# A minibinder against an Anopheles kinase domain

The most distinctive residue at this site had no side chain at all. It was a glycine, set among the leucines of a target helix, where it left room for a partner to come close. The target was a protein kinase domain-containing protein from Anopheles, and the partner was a 68-residue minibinder with two helices.

Target sequence: MDDLLQAGHVVKERWKVLKKIGGGGFGEIYEGQDLITREQVALKVESARQPKQVLKMEVAVLKKLQGKEHICRFIGCGRNDRFNYVVMQLQGKNLAELRRSQARGAFSLSTTLRIGLQILKSIESIHSVGFLHRDIKPSNFAIGRLPLTSRRIYMLDFGLARQYTTGTGEVRCPRAAAGFRGTVR

Starting binder: KFSEEEKKEIRRILRKFERLLYGLSEILYNLDDDDENIEEKIKKLILIDEELKILKKYFEDKIEELDN

Backbone model:
Amino acid sequence: MDDLLQAGHVVKERWKVLKKIGGGGFGEIYEGQDLITREQVALKVESARQPKQVLKMEVAVLKKLQGKEHICRFIGCGRNDRFNYVVMQLQGKNLAELRRSQARGAFSLSTTLRIGLQILKSIESIHSVGFLHRDIKPSNFAIGRLPLTSRRIYMLDFGLARQYTTGTGEVRCPRAAAGFRGTVR
Amino acid sequence: KFSEEEKKEIRRILRKFERLLYGLSEILYNLDDDDENIEEKIKKLILIDEELKILKKYFEDKIEELDN
């Protein structure tokens, strides 16, 4: 099987690929290093030739969510004749991995409540910008990599997100529609 | 920290949360702009969103109890 990138490959003369850290679905995920900032990054890539491409949506949603708690920082994106890519802040283990690493294969009640609240806040954030994530599951949330963010959870993978609108072009999300109720009459 | 009765309540609420997330995912997975049931699905999404807000407040209160 042909990986789109190899260790040592430098994307756009800036992001050096270190290793593959995920794959499946519609693309591949790599850990890399930003050669300008020296920061570790995540690179999501998808073949330019595959029939179903999702990174354009991923970039659009991620950009709209910048500044929200629980959202990775957007760093850059681009395309060439082989692949499309997006570069973002690298995070740690996802919740499925983290849960399995617990002594009993389960989070404590306290940890579950704290995770639940952050998941709820993440959903609220993406809905507030008019999008539906459509793939809420433990593997799409990850803890931070740094000591300061080690208890913070980040929502991932907006490739299947969908803008929700009514047949009249109004925002279908009740929260956004509620904010414009005076204008809808 | 929490009594056994409180733990039972919290576990019940967490199961409700899981069911709401499952319901949300199922509705959203099948959501299509030309779906003849689109208005019914929008109503269900609104109800689920309201329930998620109630759960958010509940989790906030319980976490506050843990921290104090």
């Amino acid at each position: 099987m042909d990986d789109l990138l190899q260790a040592g490959h430098v994307v756009k003369e800036r992001w050096k690929v270190l290793k593959k850290i995920g794959g499946g679905g519609f693309g591949e995920i790599y850990e890399g290093q930003d050669l300008i900032t020296r920061e570790q990054v995540a690179l999501k890539v998808e073949s330019a030739r595959q029939p179903k491409q999702v990174l354009k949506m991923e970039v659009a949603v991620l950009k709209k969510l910048q500044g929200k708690e629980h959202i990775c920082r957007f760093i850059g994106c681009g395309r060439n004749d082989r692949f499309n890519y997006v570069v973002m802040q690298l995070q740690g283990k996802n919740l499925a991995e983290l849960r399995r690493s617990q002594a009993r294969g389960a989070f404590s009640l306290s940890t579950t409540l704290r995770i639940g609240l952050q998941i709820l806040k993440s959903i609220e954030s993406i809905h507030s910008v008019g999008f539906l994530h459509r793939d809420i599951k433990p593997s799409n949330f990850a803890i931070g990599r740094l000591p300061l963010t080690s208890r913070r959870i980040y929502m991932l993978d907006f490739g299947l997100a969908r803008q929700y609108t009514t047949g009249t072009g109004e925002v279908r999300c009740p929260r956004a529609a509620a904010g414009f109720r005076g204008t809808v009459r | 920290k929490f009594s056994e009765e409180e733990k039972k309540e919290i576990r019940r609420i967490l199961r409700k949360f899981e069911r709401l997330l499952y319901g949300l995912s199922e509705i959203l997975y099948n959501l299509d702009d030309d779906d003849e049931n689109i208005e019914e699905k929008i109503k269900k999404l609104i109800l689920i969103d309201e329930e998620l807000k109630i759960l958010k407040k509940y989790f906030e209160d319980k976490i506050e109890e843990l921290d104090n």

Below, residues numbered above 100 belong to the target and the rest to the binder. At the start, binder residues F17 and F59 met over that glycine, G116, while the loop between the binder's helices reached target residues R162, Y164 and R172. Each mutant was built on the running best and compared with it. All structures and outcomes here were computed, and none came from an assay.

## The glycine helix and its flanks

The way I saw the prediction, D67K was a loss for binding. D67, near the end of helix 2, had formed a salt bridge with the target's R114. The lysine found no lasting partner, and the binder shifted. Putting a positive charge beside an arginine probably turned attraction into repulsion.

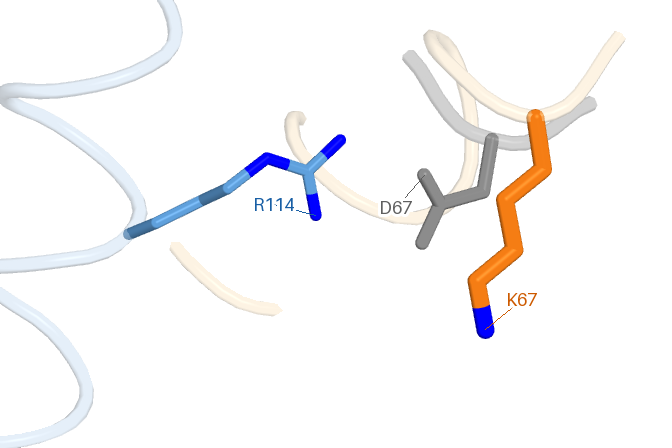
D67K beside target R114, with the old side chain gray, the new one orange and the target blue. Each close-up shows one of several predicted models, with close polar atoms joined by dashes; a bond that most other predictions lack is treated as absent in the text.

Mutant F2Q+F17V behaved as a severely compromised binder in the prediction. F2, in the N-terminal loop, had rested on L113, while F17 in helix 1 covered G116, I119 and L120. Afterward the binder could not be placed reliably. Giving up two aromatic rings may have removed too much nonpolar surface, though their shares could not be separated.

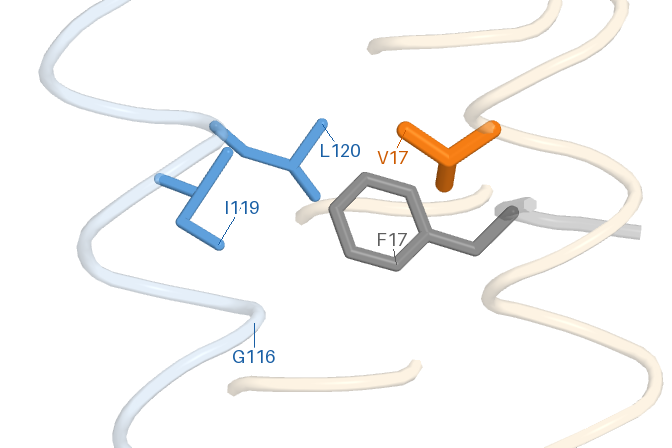
F17V with target residues G116, I119 and L120.

The model said I46T+F59L weakened the interface. In helix 2, I46 had leaned on the target's P174, which threonine no longer held. Leucine at 59 kept G116 and L117 but let go of L113 and L120. The binder moved, and its L14 and L55 picked up those two leucines, apparently without making up the difference.

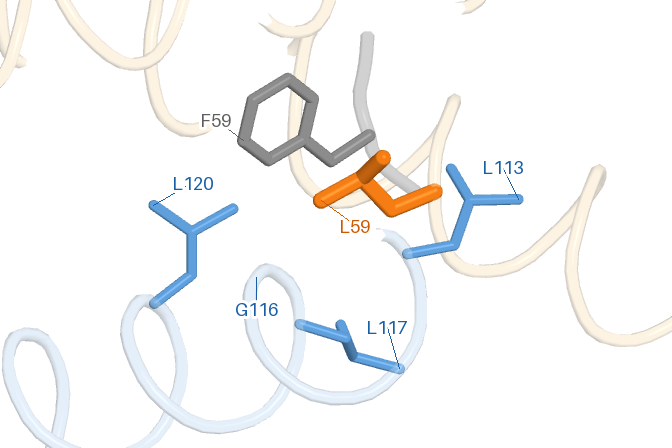
F59L with target residues L113, G116, L117 and L120.

I read I38P+F59Y as a predicted loss for binding. Tyrosine kept the phenylalanine's partners, and L55 gained L120 as the binder shifted. Position 38, however, traded its seat against R172 for a faint brush with V171. Proline lacks a backbone amide hydrogen and may have unsettled helix 2, although it was never tested alone.

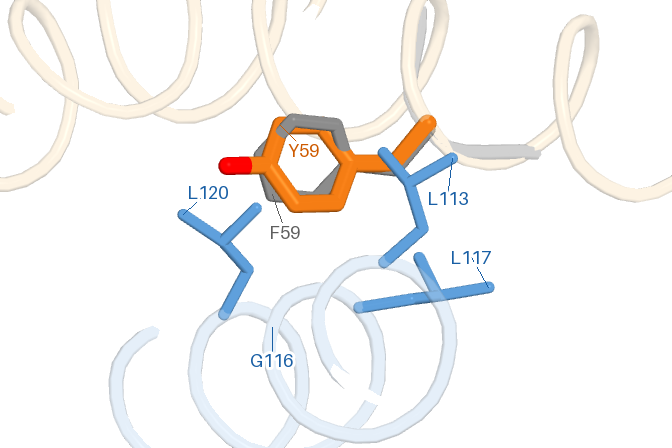
F59Y with target L113, G116, L117 and L120, the old binder laid onto the new pose.

Mutant K53Q+F59I was modelled as a compromised binder. K53 in helix 2 had made no regular contact, and glutamine only grazed E124. Isoleucine at 59 held L113 and L117 but lost G116 and L120. In the altered pose, L14 and K62 reached L113, while F17 left I119. A branched side chain may have covered the glycine less well than a flat ring.

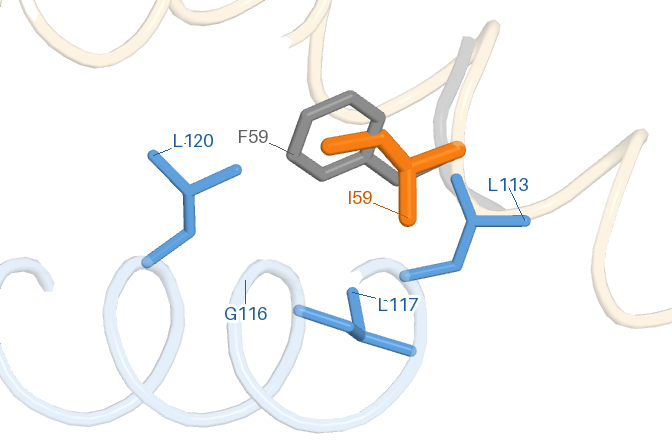
F59I with target residues L113, G116, L117 and L120.

According to the model, F2A+L21F weakened the interface. In helix 1, L21 had only skimmed I123 and I136, whereas phenylalanine settled against I136. But alanine at 2 lost L113, and the shifted binder also gave up K7 on L109, I10 on L113 and L14 on T112. Either replacement could have loosened this N-terminal stretch.

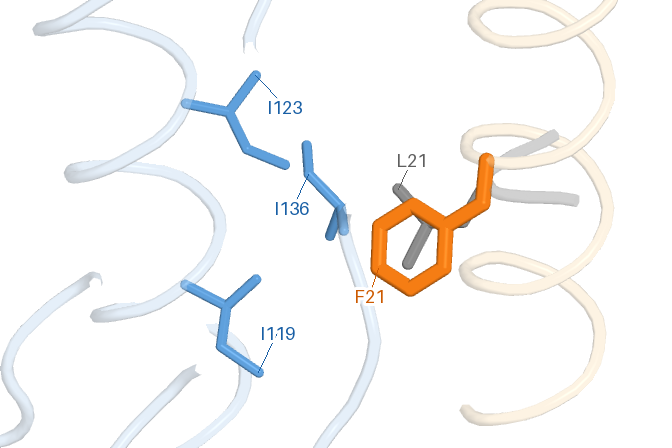
L21F with target residues I119, I123 and I136.

As I saw it, I42A+F59Y was a large predicted loss for binding. I42 in helix 2 had made only glancing contact with R172, while F59 lay over the glycine patch. No dependable arrangement emerged for the mutant. The old contacts did not explain so steep a drop; perhaps I42 had helped support the binder's own fold.

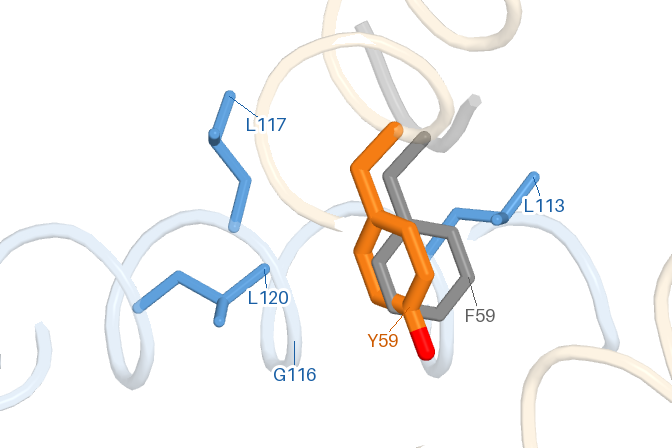
F59Y with target residues L113, G116, L117 and L120.

## The connecting loop and the helices beside it

Mutant L31M+K62E came out of the calculation as a badly compromised binder, with no trustworthy placement. L31 in the connecting loop had lain against Y164 and hydrogen-bonded through its backbone to R162. K62 in helix 2 had scarcely reached L113. A more flexible methionine might have disturbed the loop, or the charge reversal the helix, but the cause stayed open.

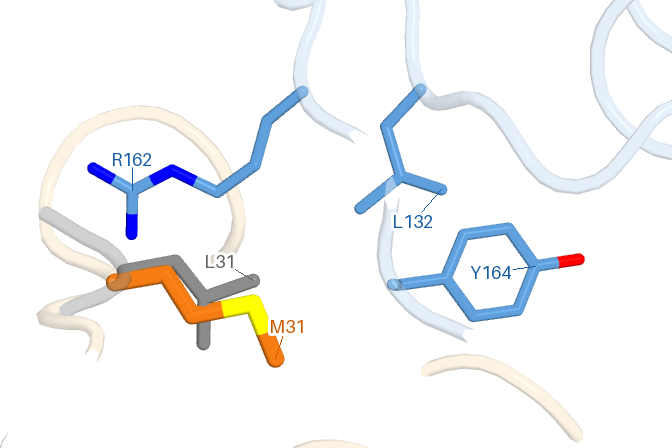
L31M with target residues L132, R162 and Y164.

The model said F17K+D32G greatly weakened the interface, leaving the binder's position uncertain. Lysine put a charge where F17 had covered the nonpolar G116, I119 and L120. Glycine removed the loop carboxylate that had paired with R162. Both were plausible liabilities, and the starting design remained the running best.

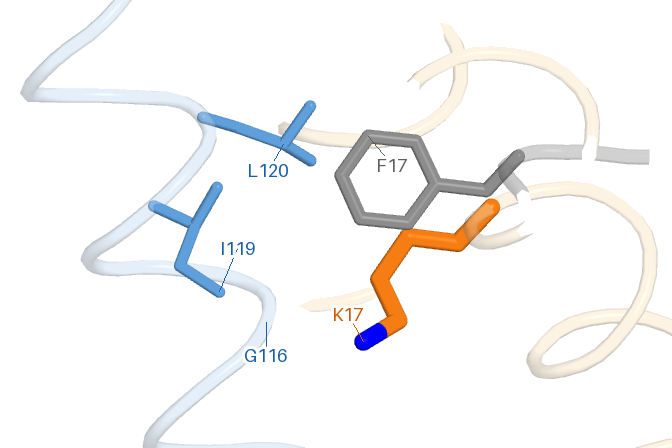
F17K with target residues G116, I119 and L120.

To my eye, L28S was a large predicted gain for binding. L28, late in helix 1, had sat against L132 and R134 in a target loop. Serine kept both and added a backbone hydrogen bond to R134. Elsewhere, L24 met I123, L45 met L132 and D49 met H127.

The smaller side chain probably let both helices settle closer, which suggested that a leucine could be in contact and still be in the way. This single replacement was carried forward in the new running best.

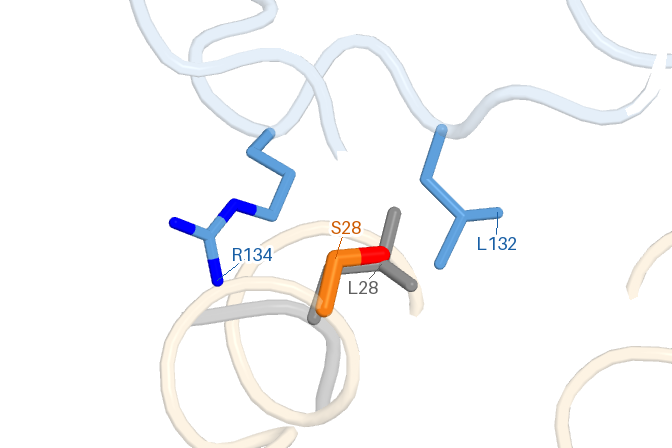
L28S with target residues L132 and R134.

## Along the two-helix face

Mutant L55F behaved in the model much like the running best. This helix 2 position lay at the fringe of L120 with either side chain. K62 gained L113 while F17 lost I119, so the extra bulk seemed only to shuffle contacts.

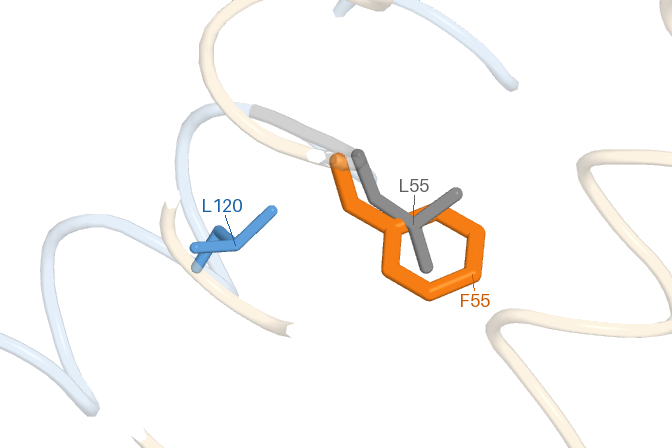
L55F with target residue L120.

The model said S25G left the interface about as strong. S25 in helix 1 had lightly brushed I136, and glycine made no persistent contact. K56 also stopped nestling against L120 and E124. The serine side chain had apparently contributed little.

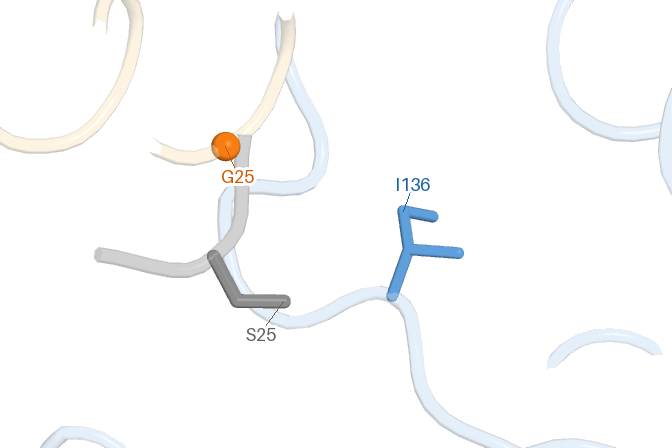
S25G with target residue I136.

I took F17L+F59L as a non-event for predicted binding. L17 retained only L120, and L59 only G116 and L117. Meanwhile L14 gained L113, S25 hydrogen-bonded to the backbone of I136, and D49 no longer pressed against H127. With S28 present, neither ring was essential, perhaps because leucine kept the patch nonpolar. The earlier loss involving F59L had come with I46T and without S28.

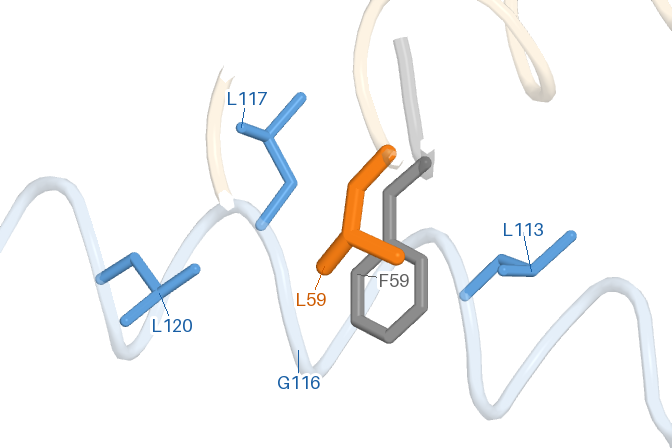
F59L with target residues L113, G116, L117 and L120.

Mutant I10W was computed to be roughly equivalent to the running best. Tryptophan in helix 1 lay on L109 and L113, just as isoleucine had. The binder shifted, bringing F2 onto L109 and S110 but parting K7 from L109, L24 from I123 and L45 from L132. Those gains and losses appeared to cancel.

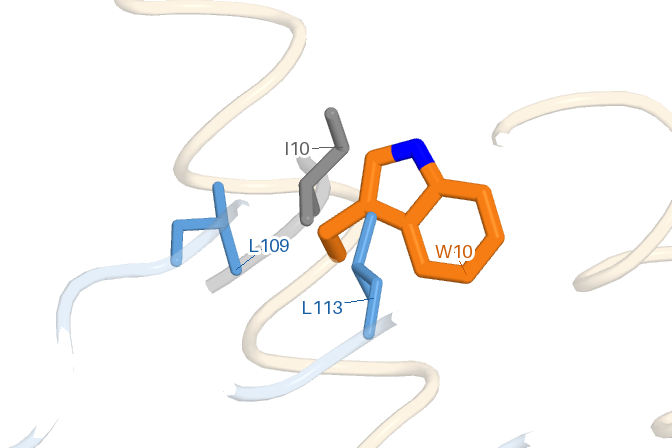
I10W with target residues L109 and L113.

By the model's account, F59Y left the interface essentially intact. The ring still covered L113, G116, L117 and L120, while L55 gained L120 and L24 lost I123. Tolerance of the added hydroxyl cast suspicion on I38P and I42A in the earlier pairs, although those mutants had also lacked S28.

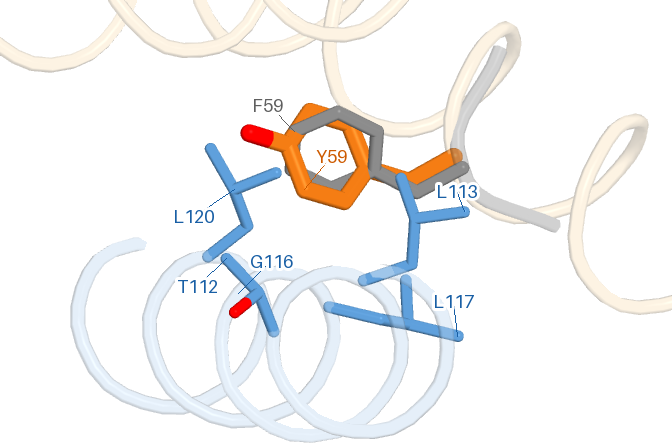
F59Y with target residues T112, L113, G116, L117 and L120.

## The target's backbone and charged side chains

The way I saw it, F17Y+L66E made little difference to predicted binding. Tyrosine stayed on G116 and L120 and hydrogen-bonded to the glycine's backbone, but lost I119. At the end of helix 2, glutamate exchanged leucine's packing against S110 for a hydrogen bond to it and a salt bridge with R114. These polar bonds may only have repaid the cost of shedding water. The running best still carried L28S alone.

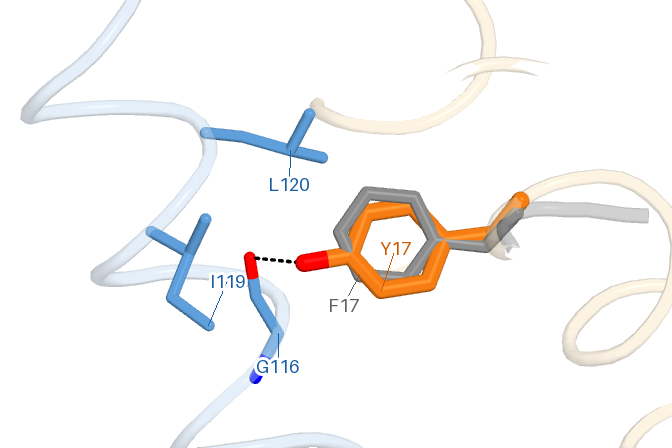
F17Y with target residues G116, I119 and L120.

The model said S25N+Y29R strengthened the interface. In helix 1, S25 and Y29 had hardly engaged I136 and R134, respectively. Asparagine fitted against D135 and I136 and hydrogen-bonded to their backbone. Arginine lay along R134, bonded to its backbone and formed a salt bridge with D135. Some close packing was lost, of D49 against H127 and K56 against E124.

Loops often leave backbone groups free for a partner, and these polar side chains seemed to have the reach to use them. Neither replacement was tested alone, and both were carried forward.

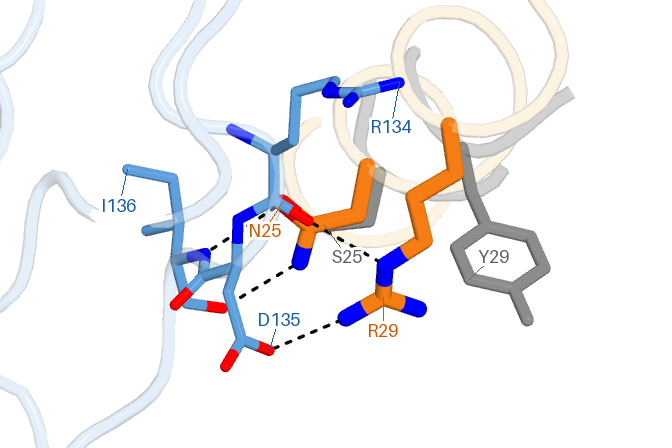
S25N+Y29R with target residues R134, D135 and I136.

## The whole interface

The best design overall was S25N+L28S+Y29R. It was predicted to bind far better than the start, with a confidently modelled interface.

Final binder: KFSEEEKKEIRRILRKFERLLYGLNEISRNLDDDDENIEEKIKKLILIDEELKILKKYFEDKIEELDN

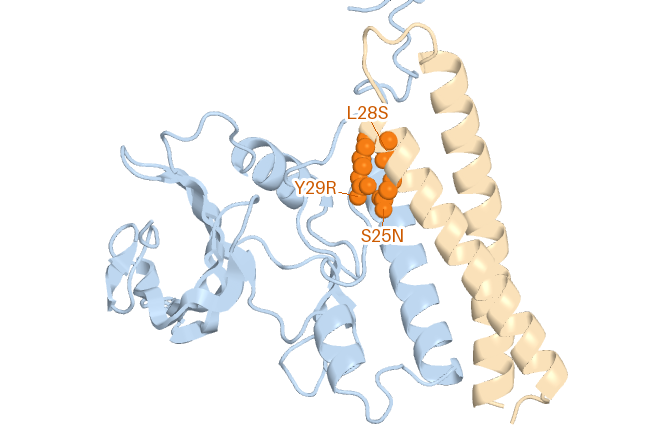
The final complex, with the target pale blue, the binder pale orange and side chains that differ from the start as orange spheres.

The predictions favored nonpolar cover for the target helix around G116, supplied by binder positions 17 and 59 with F2, I10, L14 and I63 alongside. With S28 present, phenylalanine, leucine and tyrosine all served at 17 and 59. Mutants with valine or lysine at 17 fared far worse, though each carried a second replacement. Extra bulk at 10 or 55 bought nothing.

At the edges, the predictions favored keeping an acid at binder position 67, opposite target R114, and avoiding lysine there. The binder's connecting loop held R162, Y164 and R172 through L31 and D33. Paired mutants that altered F2, L31, D32, I38, I42 or I46 all lost ground, which argued for caution without singling out any of them.

The predicted gains came opposite the target loop from L132 to I136. There the favored binder had a small serine in place of leucine at 28, together with asparagine at 25 and arginine at 29 to meet the loop's backbone and the charge of D135.